# Nanobody substitutions against an N-acyl homoserine lactonase family protein

The target is an N-acyl homoserine lactonase family protein from Bacillota: MKMYVLDNGVIRIISDNKVTGGGTADIPIHSFLFDTPEGYVLFDTGCDPDGMSGAWPAHMQVNPYIAGENGYVQERLAQLGLACDDIRYVVVSHLHIDHAGGLKFFPNAEVIVSRTELCKTLRDYVRRDFSGFHMQSDIESWLKAEIRWRPVPEDIEEFTLLPGLRILNFGPGHSYGMLGILAELDSGAKYLLAADTIYTKEHIGPPVQIAGIAYDAKGYVKTVERIVQRSQDEGADILFGHDMEQFRTLTKSMEGYYD

The starting nanobody, numbered sequentially along its chain: DVQLVESGGGLVQPGGSLRLSCAYSGSINYIQQVDWYRQAPGKERELVAGIYISMGDEADSTNYADSVKGRFTISRDSAKNTVYLQMNSLKPEDTAVYYCNADLAGLYYSRRYWGQGTQVTVSS

Predicted complex (target, then binder):
């Protein structure tokens, strides 16, 4: 199979001049497309195109999302000659603003998500608790699109979705329930897609470092340790969730792919 | 301005106890991780203890260097934005400047901050 790295733009950090030294810092938003003999698999969906234009509350717009030219997930797919309906599976690492915002474009895909992530995100919606990174507008868009959920039960630690694509169920950590992918490409190269379980290489430690937020600190630390051990055991390269230094070294979908 | 202020250091006899505090002050942020480091004269700074703070109702996670396990306890008071290091059964080799290092997370980033240090001296 082939792997494409989809550039979905950046979040520009401007809200704390002390942290940025009076300037800005960009963190990458990205997703991954797998072209397999059994169909296309998308890992994460980026941000909602309507977010910065009013769908997100004002406090979530303080550090602006900048999609860039063709940065929305459906646009990146179109540049590869694909419609959203060509995607067989969407695997979502978790349901935060920058990972599930484009999910509404995939009503005909089977959506692989942690059962715990889905259930607790919907609990937040019912309780009117929008204090975290689960957007009310995203949730409403999934309900309206009638998304075809395939929740992964808590007792399933991992499974093979398609040949060469293993879904890793990390449980609670950064969010309520985290999924990753272990992919083996045609060359035999292996990649472990960590998403927000590990933001950057530096967050591995020692000591393990929490980045952004952690819903379950014990689960977060265990997941980092599990990923590092699995990476060593498989000879897999870890692809981080928000590491601009790593992202700059990656071949983006309009320049090529990994095989 | 974001500042970390260590306090509670001092002179204590072997076998004694001290409680160090690391208090955050400045702009409103989230405390996600606080680590205590120490540096003895002529030695490199070393990790002593750390606490990883859960945002939800889940328990925090703590870790300790082997040299302090069973003697030191890290804890927090979320109402006061303060992390404590309870140091019991102190030994002369615990003599060092103790620094807190905190990760004050924002929405999409975090950054480590260091305190100025507090001296702990364990001497007869």

Nothing here rests on measurement, and every structure and outcome is a prediction.

1. For S54N in CDR2 with Y109G in CDR3, the predicted binding verdict is unfavorable. The pair lengthens a small polar side chain and removes an aromatic ring. Neither this variant nor the start docks convincingly, so contacts cannot explain the difference. The start remains the running best.

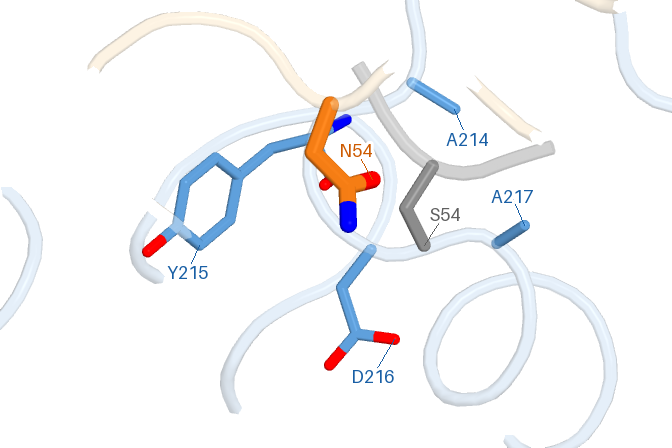
S54N near target residues A214 to A217, with the old side chain gray, the new one orange and the target's residues blue. Each close-up shows one of several predicted models, with close polar atoms joined by dashes; the discussion ignores those that don't recur across predictions.

2. As a result of Y52D in CDR2 and S110G in CDR3, predicted affinity decreases. An aromatic ring gives way to a short acid and CDR3 gains flexibility, but again there is no reliable pose to interpret. Both are dropped.

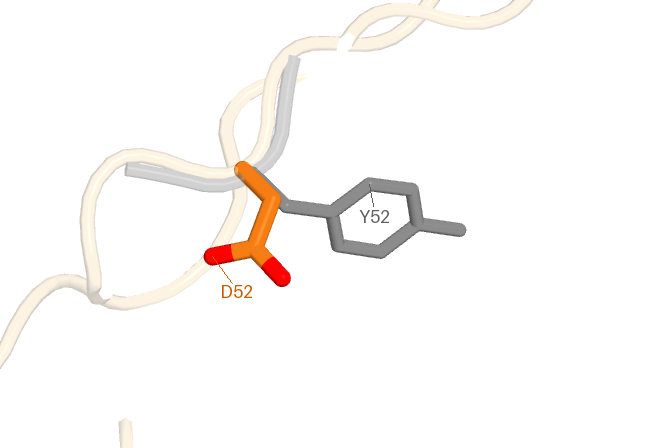
Y52D, with the old binder laid onto the new pose and no target residue close enough to draw.

3. In the calculations, Q32H in CDR1 with M55Y in CDR2 strengthens binding, and a credible pose appears. H32 lies against the target's I210 and A214 and hydrogen bonds to the backbone of G212. A compact ring with polar nitrogens plausibly suits this loop, which offers both nonpolar side chains and exposed backbone. Y55 makes a main-chain hydrogen bond with target Y215, which does not itself require tyrosine. The credit cannot be divided, and both enter the running best.

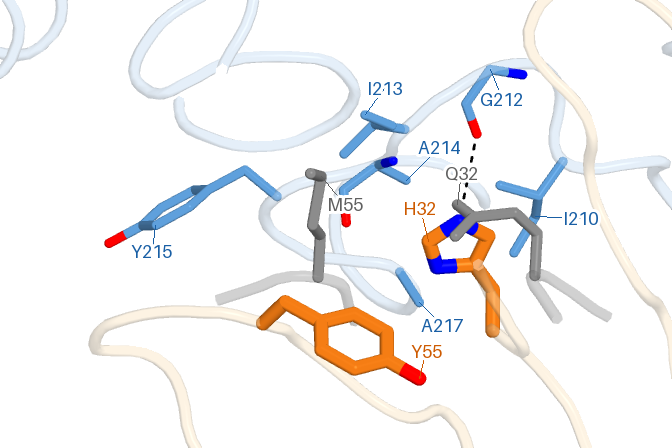
Q32H and M55Y with target residues I210, G212, I213, A214, Y215 and A217.

4. For D35F, at the end of CDR1, the predicted verdict is strongly favorable. The aspartate had no lasting contact, whereas the phenylalanine rests on the target's P207. Proline offers an aromatic ring a good nonpolar surface and has little to give a carboxylate. The binder's H32 also gains a hydrogen bond to the backbone of target I210 and contacts with A211 and G212, suggesting that the whole loop seats better. F35 is carried forward.

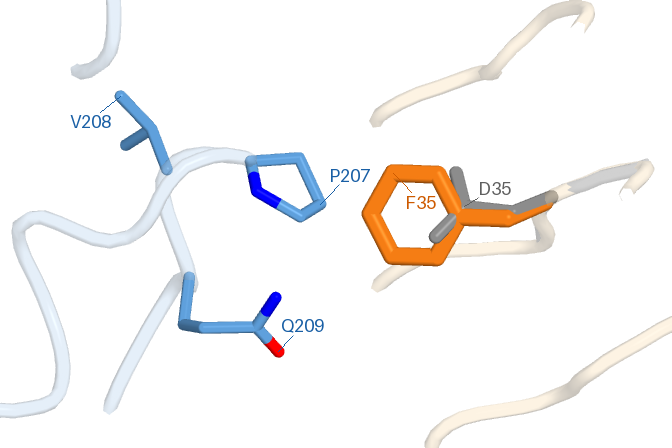
D35F beside target P207, V208 and Q209, with the old binder laid onto the new pose.

5. With Y109F in CDR3, predicted affinity holds about level. The binder's backbone still hydrogen bonds to target D16, and the ring, now without its hydroxyl, touches D16, T20 and A25. Other contacts trade off: binder E58 gains a hydrogen bond to target Y215 while G56 loses one. The hydroxyl seems dispensable, but the running best keeps Y109.

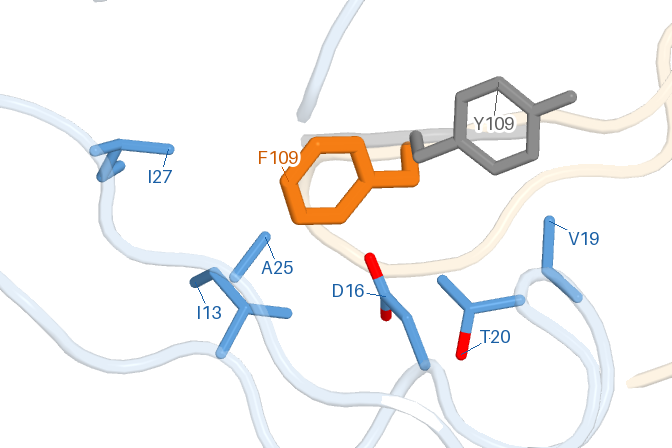
Y109F among target residues I13, D16, V19, T20, A25 and I27.

6. Together, F35L in CDR1 and Y108L in CDR3 are predicted to weaken binding sharply. L35 only grazes the target's P207, and binder H32 loses its bond to the I210 backbone and its contact with A211, both gained with F35. Y108 lay against target I13, A25, I27, T200 and H242. Leucine retains only I27 of these, though its backbone bonds to D16 and now H203. Either lost ring could be responsible, and neither substitution is kept.

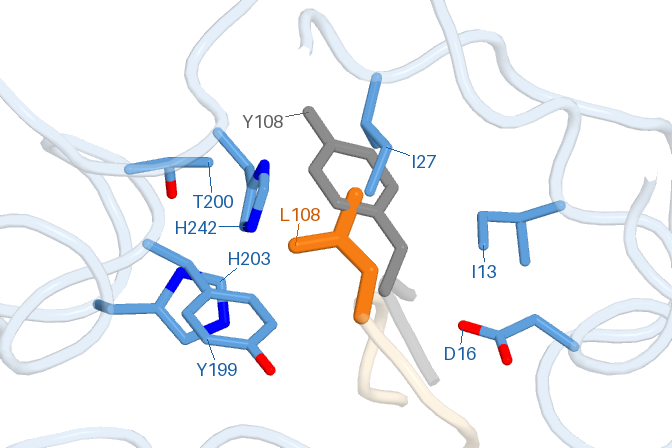
Y108L with target residues including I13, D16, I27, T200, H203 and H242.

7. For Q33R in CDR1 with Y52R in CDR2, the computed verdict is strongly unfavorable, and the pose becomes unreliable. Q33 had hydrogen bonded to the target's Q209 and the backbone of I210. Y52 had bonded to the backbone of target V208 while nestling against V208, I210 and V221. Long, charged arginines probably fit poorly among these close polar contacts and aliphatic side chains. The running best stands.

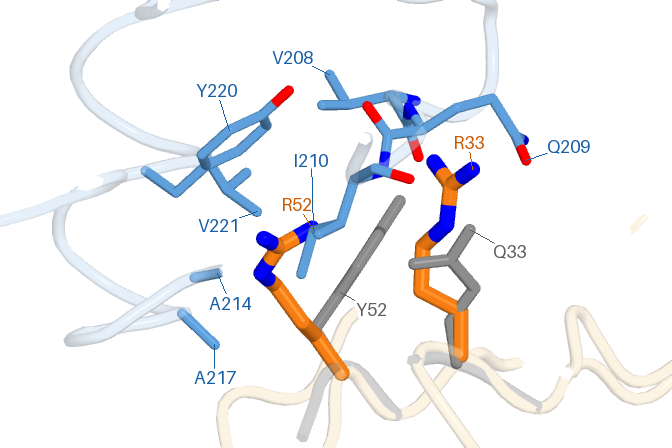
Y52R and Q33R near target V208, Q209, I210 and V221, with the variant laid onto the earlier design's pose.

8. After Y108T and R112S, both in CDR3, predicted affinity is essentially unchanged. T108 touches only the target's I27, and S112 gives up the arginine's hydrogen bond to Q209. A new main-chain bond between binder G106 and target G212 may partly compensate. Since the ring at 108 can go at little net cost, F35L becomes the likelier culprit in variant 6, though it is never tested alone. The pair is not adopted.

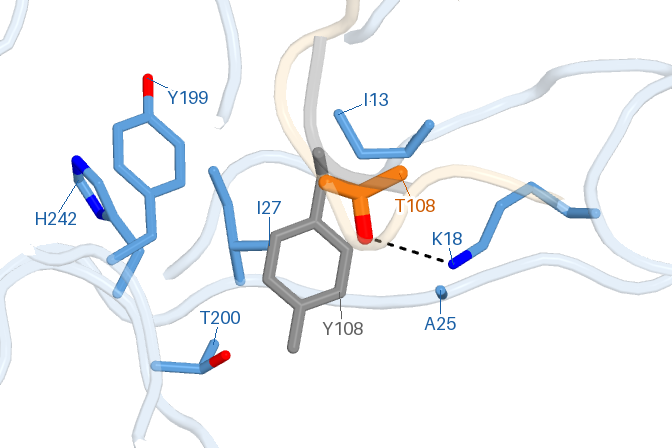
Y108T with target residues including I13, A25, I27, T200 and H242.

9. The calculations have Y52S in CDR2 with L107P in CDR3 weakening binding greatly, leaving no trustworthy pose. Serine is too short to cover the tyrosine's hydrophobic patch. L107 had touched the target's F133 and used its backbone to hydrogen bond with D16 and G212. Proline lacks an amide hydrogen and restricts the main chain, so it could disrupt that arrangement. Both are discarded.

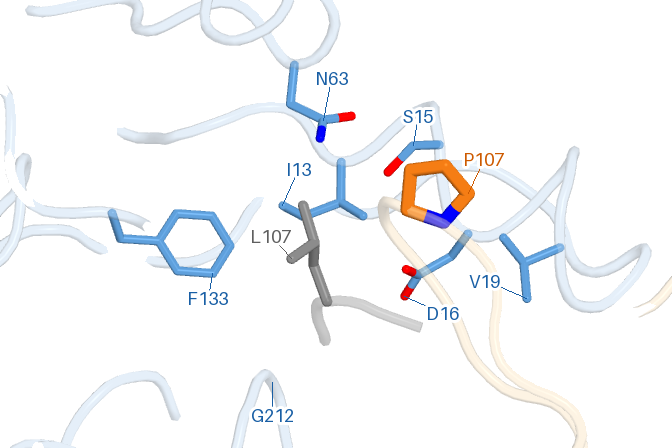
L107P near target D16, F133 and G212, with the variant laid onto the earlier design's pose.

10. For G56S in CDR2 with R112N in CDR3, the predicted verdict is favorable. Glycine offered only a main-chain bond to target Y215. Serine bonds to that residue's backbone and also lies against it, while binder E58 gains a hydrogen bond to Y215. N112 merely brushes Q209, to which the arginine had bonded. The contacts point to a firmer hold on Y215, although the two substitutions are not separated. Both join the running best.

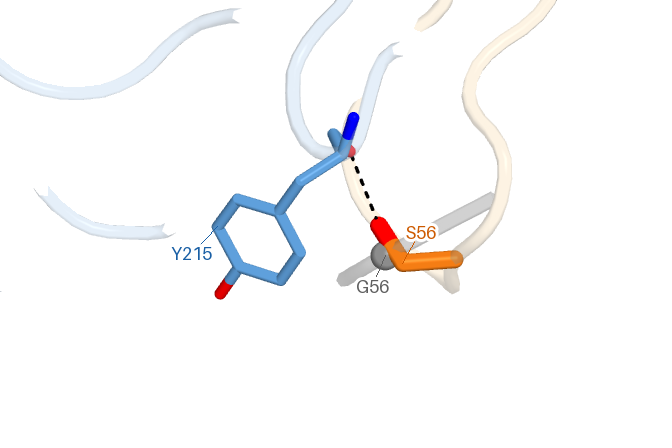
G56S beside target Y215.

11. As a result of Y52S in CDR2 and Y113R in CDR3, predicted affinity falls steeply, and the docking turns uncertain. Y113 had only skimmed the target's K18 and V19, so losing the hydrogen bond and packing of Y52 is the more likely cause, though an arginine near K18 could add repulsion. The running best is unchanged.

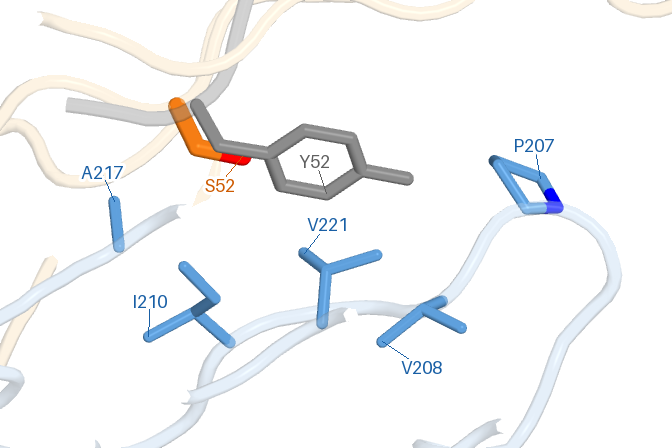
Y52S with target residues P207, V208, I210, A217 and V221.

12. In the model, Y30F in CDR1 with S110I in CDR3 leaves binding much as it was. Y30 had touched target I213 and hydrogen bonded to the backbone of A214, whereas F30 makes no persistent contact, suggesting that the hydroxyl holds the ring in place. I110 reaches target E202, H203 and Q209, where serine had no stable partner. Gain and loss may cancel, and neither substitution is retained.

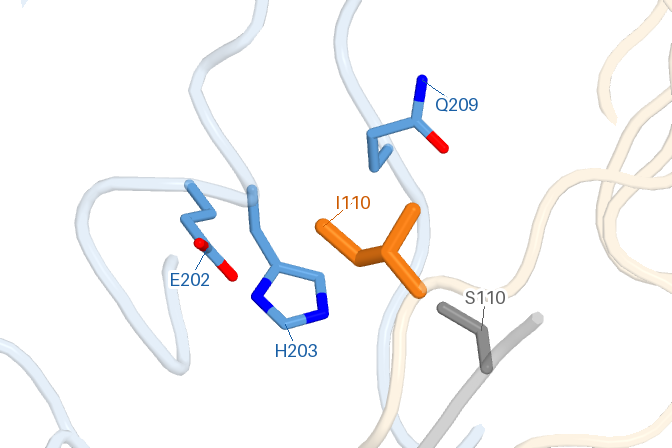
S110I against target residues E202, H203 and Q209.

13. For Y52F in CDR2 with Y113W in CDR3, the predicted verdict is strongly unfavorable. Without the hydroxyl, residue 52 loses its bond to the backbone of target V208, and its ring now meets A217, K218 and V221. W113 finds no regular partner. The pose shifts, and binder Y30 and H32 lose their bonds to the backbone of target A214 and I210, respectively. A new salt bridge from binder D57 to target K120 evidently does not compensate. The Y52 hydroxyl may set the binder's register, and both tyrosines stay.

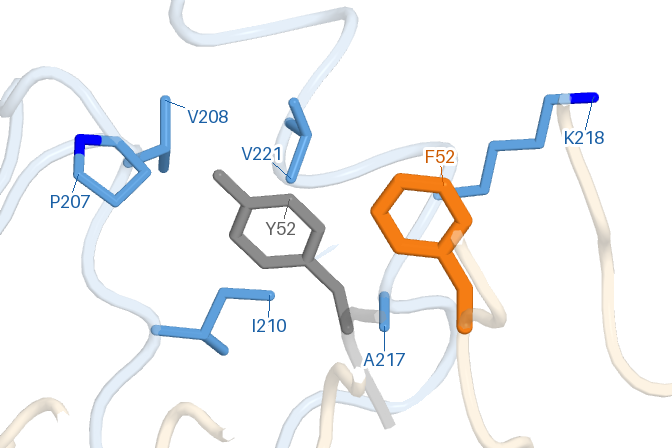
Y52F with target residues P207, V208, I210, A217, K218 and V221.

14. With Y52I in CDR2 and S110A in CDR3, predicted affinity drops sharply, and no dependable pose remains. S110 had no sustained contact, so suspicion again falls on position 52. Isoleucine is hydrophobic but has neither the reach nor the hydroxyl of tyrosine. The pair is rejected.

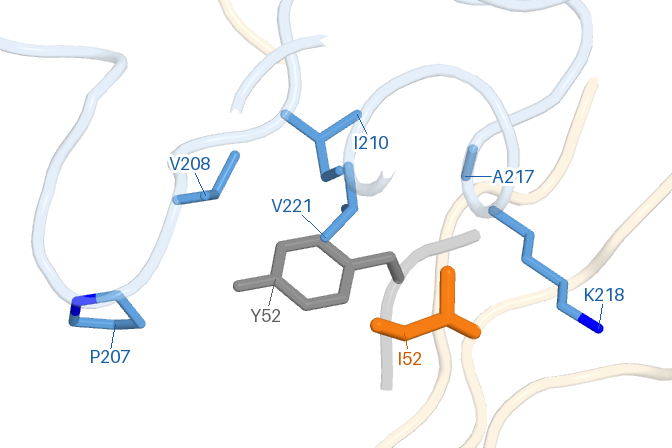
Y52I with target residues P207, V208, I210, A217, K218 and V221.

The best design overall is variant 10, carrying Q32H, D35F, M55Y, G56S and R112N. It has a confidently modelled interface and is predicted to bind far better than the start: DVQLVESGGGLVQPGGSLRLSCAYSGSINYIHQVFWYRQAPGKERELVAGIYISYSDEADSTNYADSVKGRFTISRDSAKNTVYLQMNSLKPEDTAVYYCNADLAGLYYSRNYWGQGTQVTVSS

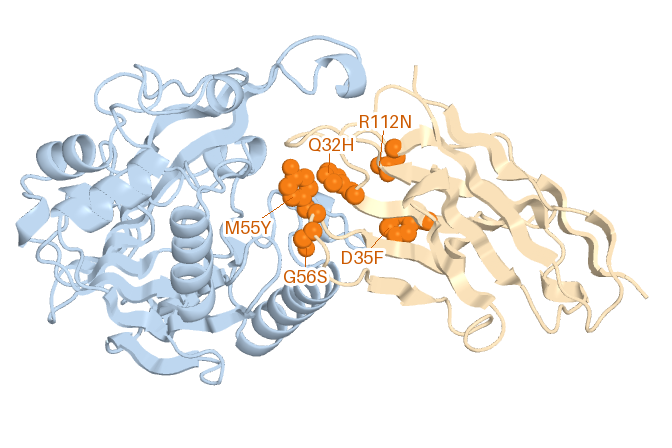
The whole final complex, with the target pale blue, the binder pale orange and the side chains that differ from the start as orange spheres.

The predictions favor a binder that follows the target from P207 to V221, covering its nonpolar side chains and hydrogen bonding to its exposed backbone. They favor phenylalanine at binder position 35, over target P207, and tyrosine at 52, where the ring meets V208, I210 and V221 and the hydroxyl can reach the backbone. Every replacement of Y52 fares worse, although each comes with a second substitution. Binder Y30, H32 and Q33 supply hydrogen-bonding side chains along target Q209 to A214, and a small polar residue at 56 appears to suit Y215.

In CDR3, the backbone of residues 107 to 109 holds target D16, and there is more latitude in the side chains at 108 to 110 and at 112. The predictions argue against a charged or smaller residue at 35 and against removing either the ring or the hydroxyl at 52. Less certainly, they also discourage arginine at 33 and proline at 107.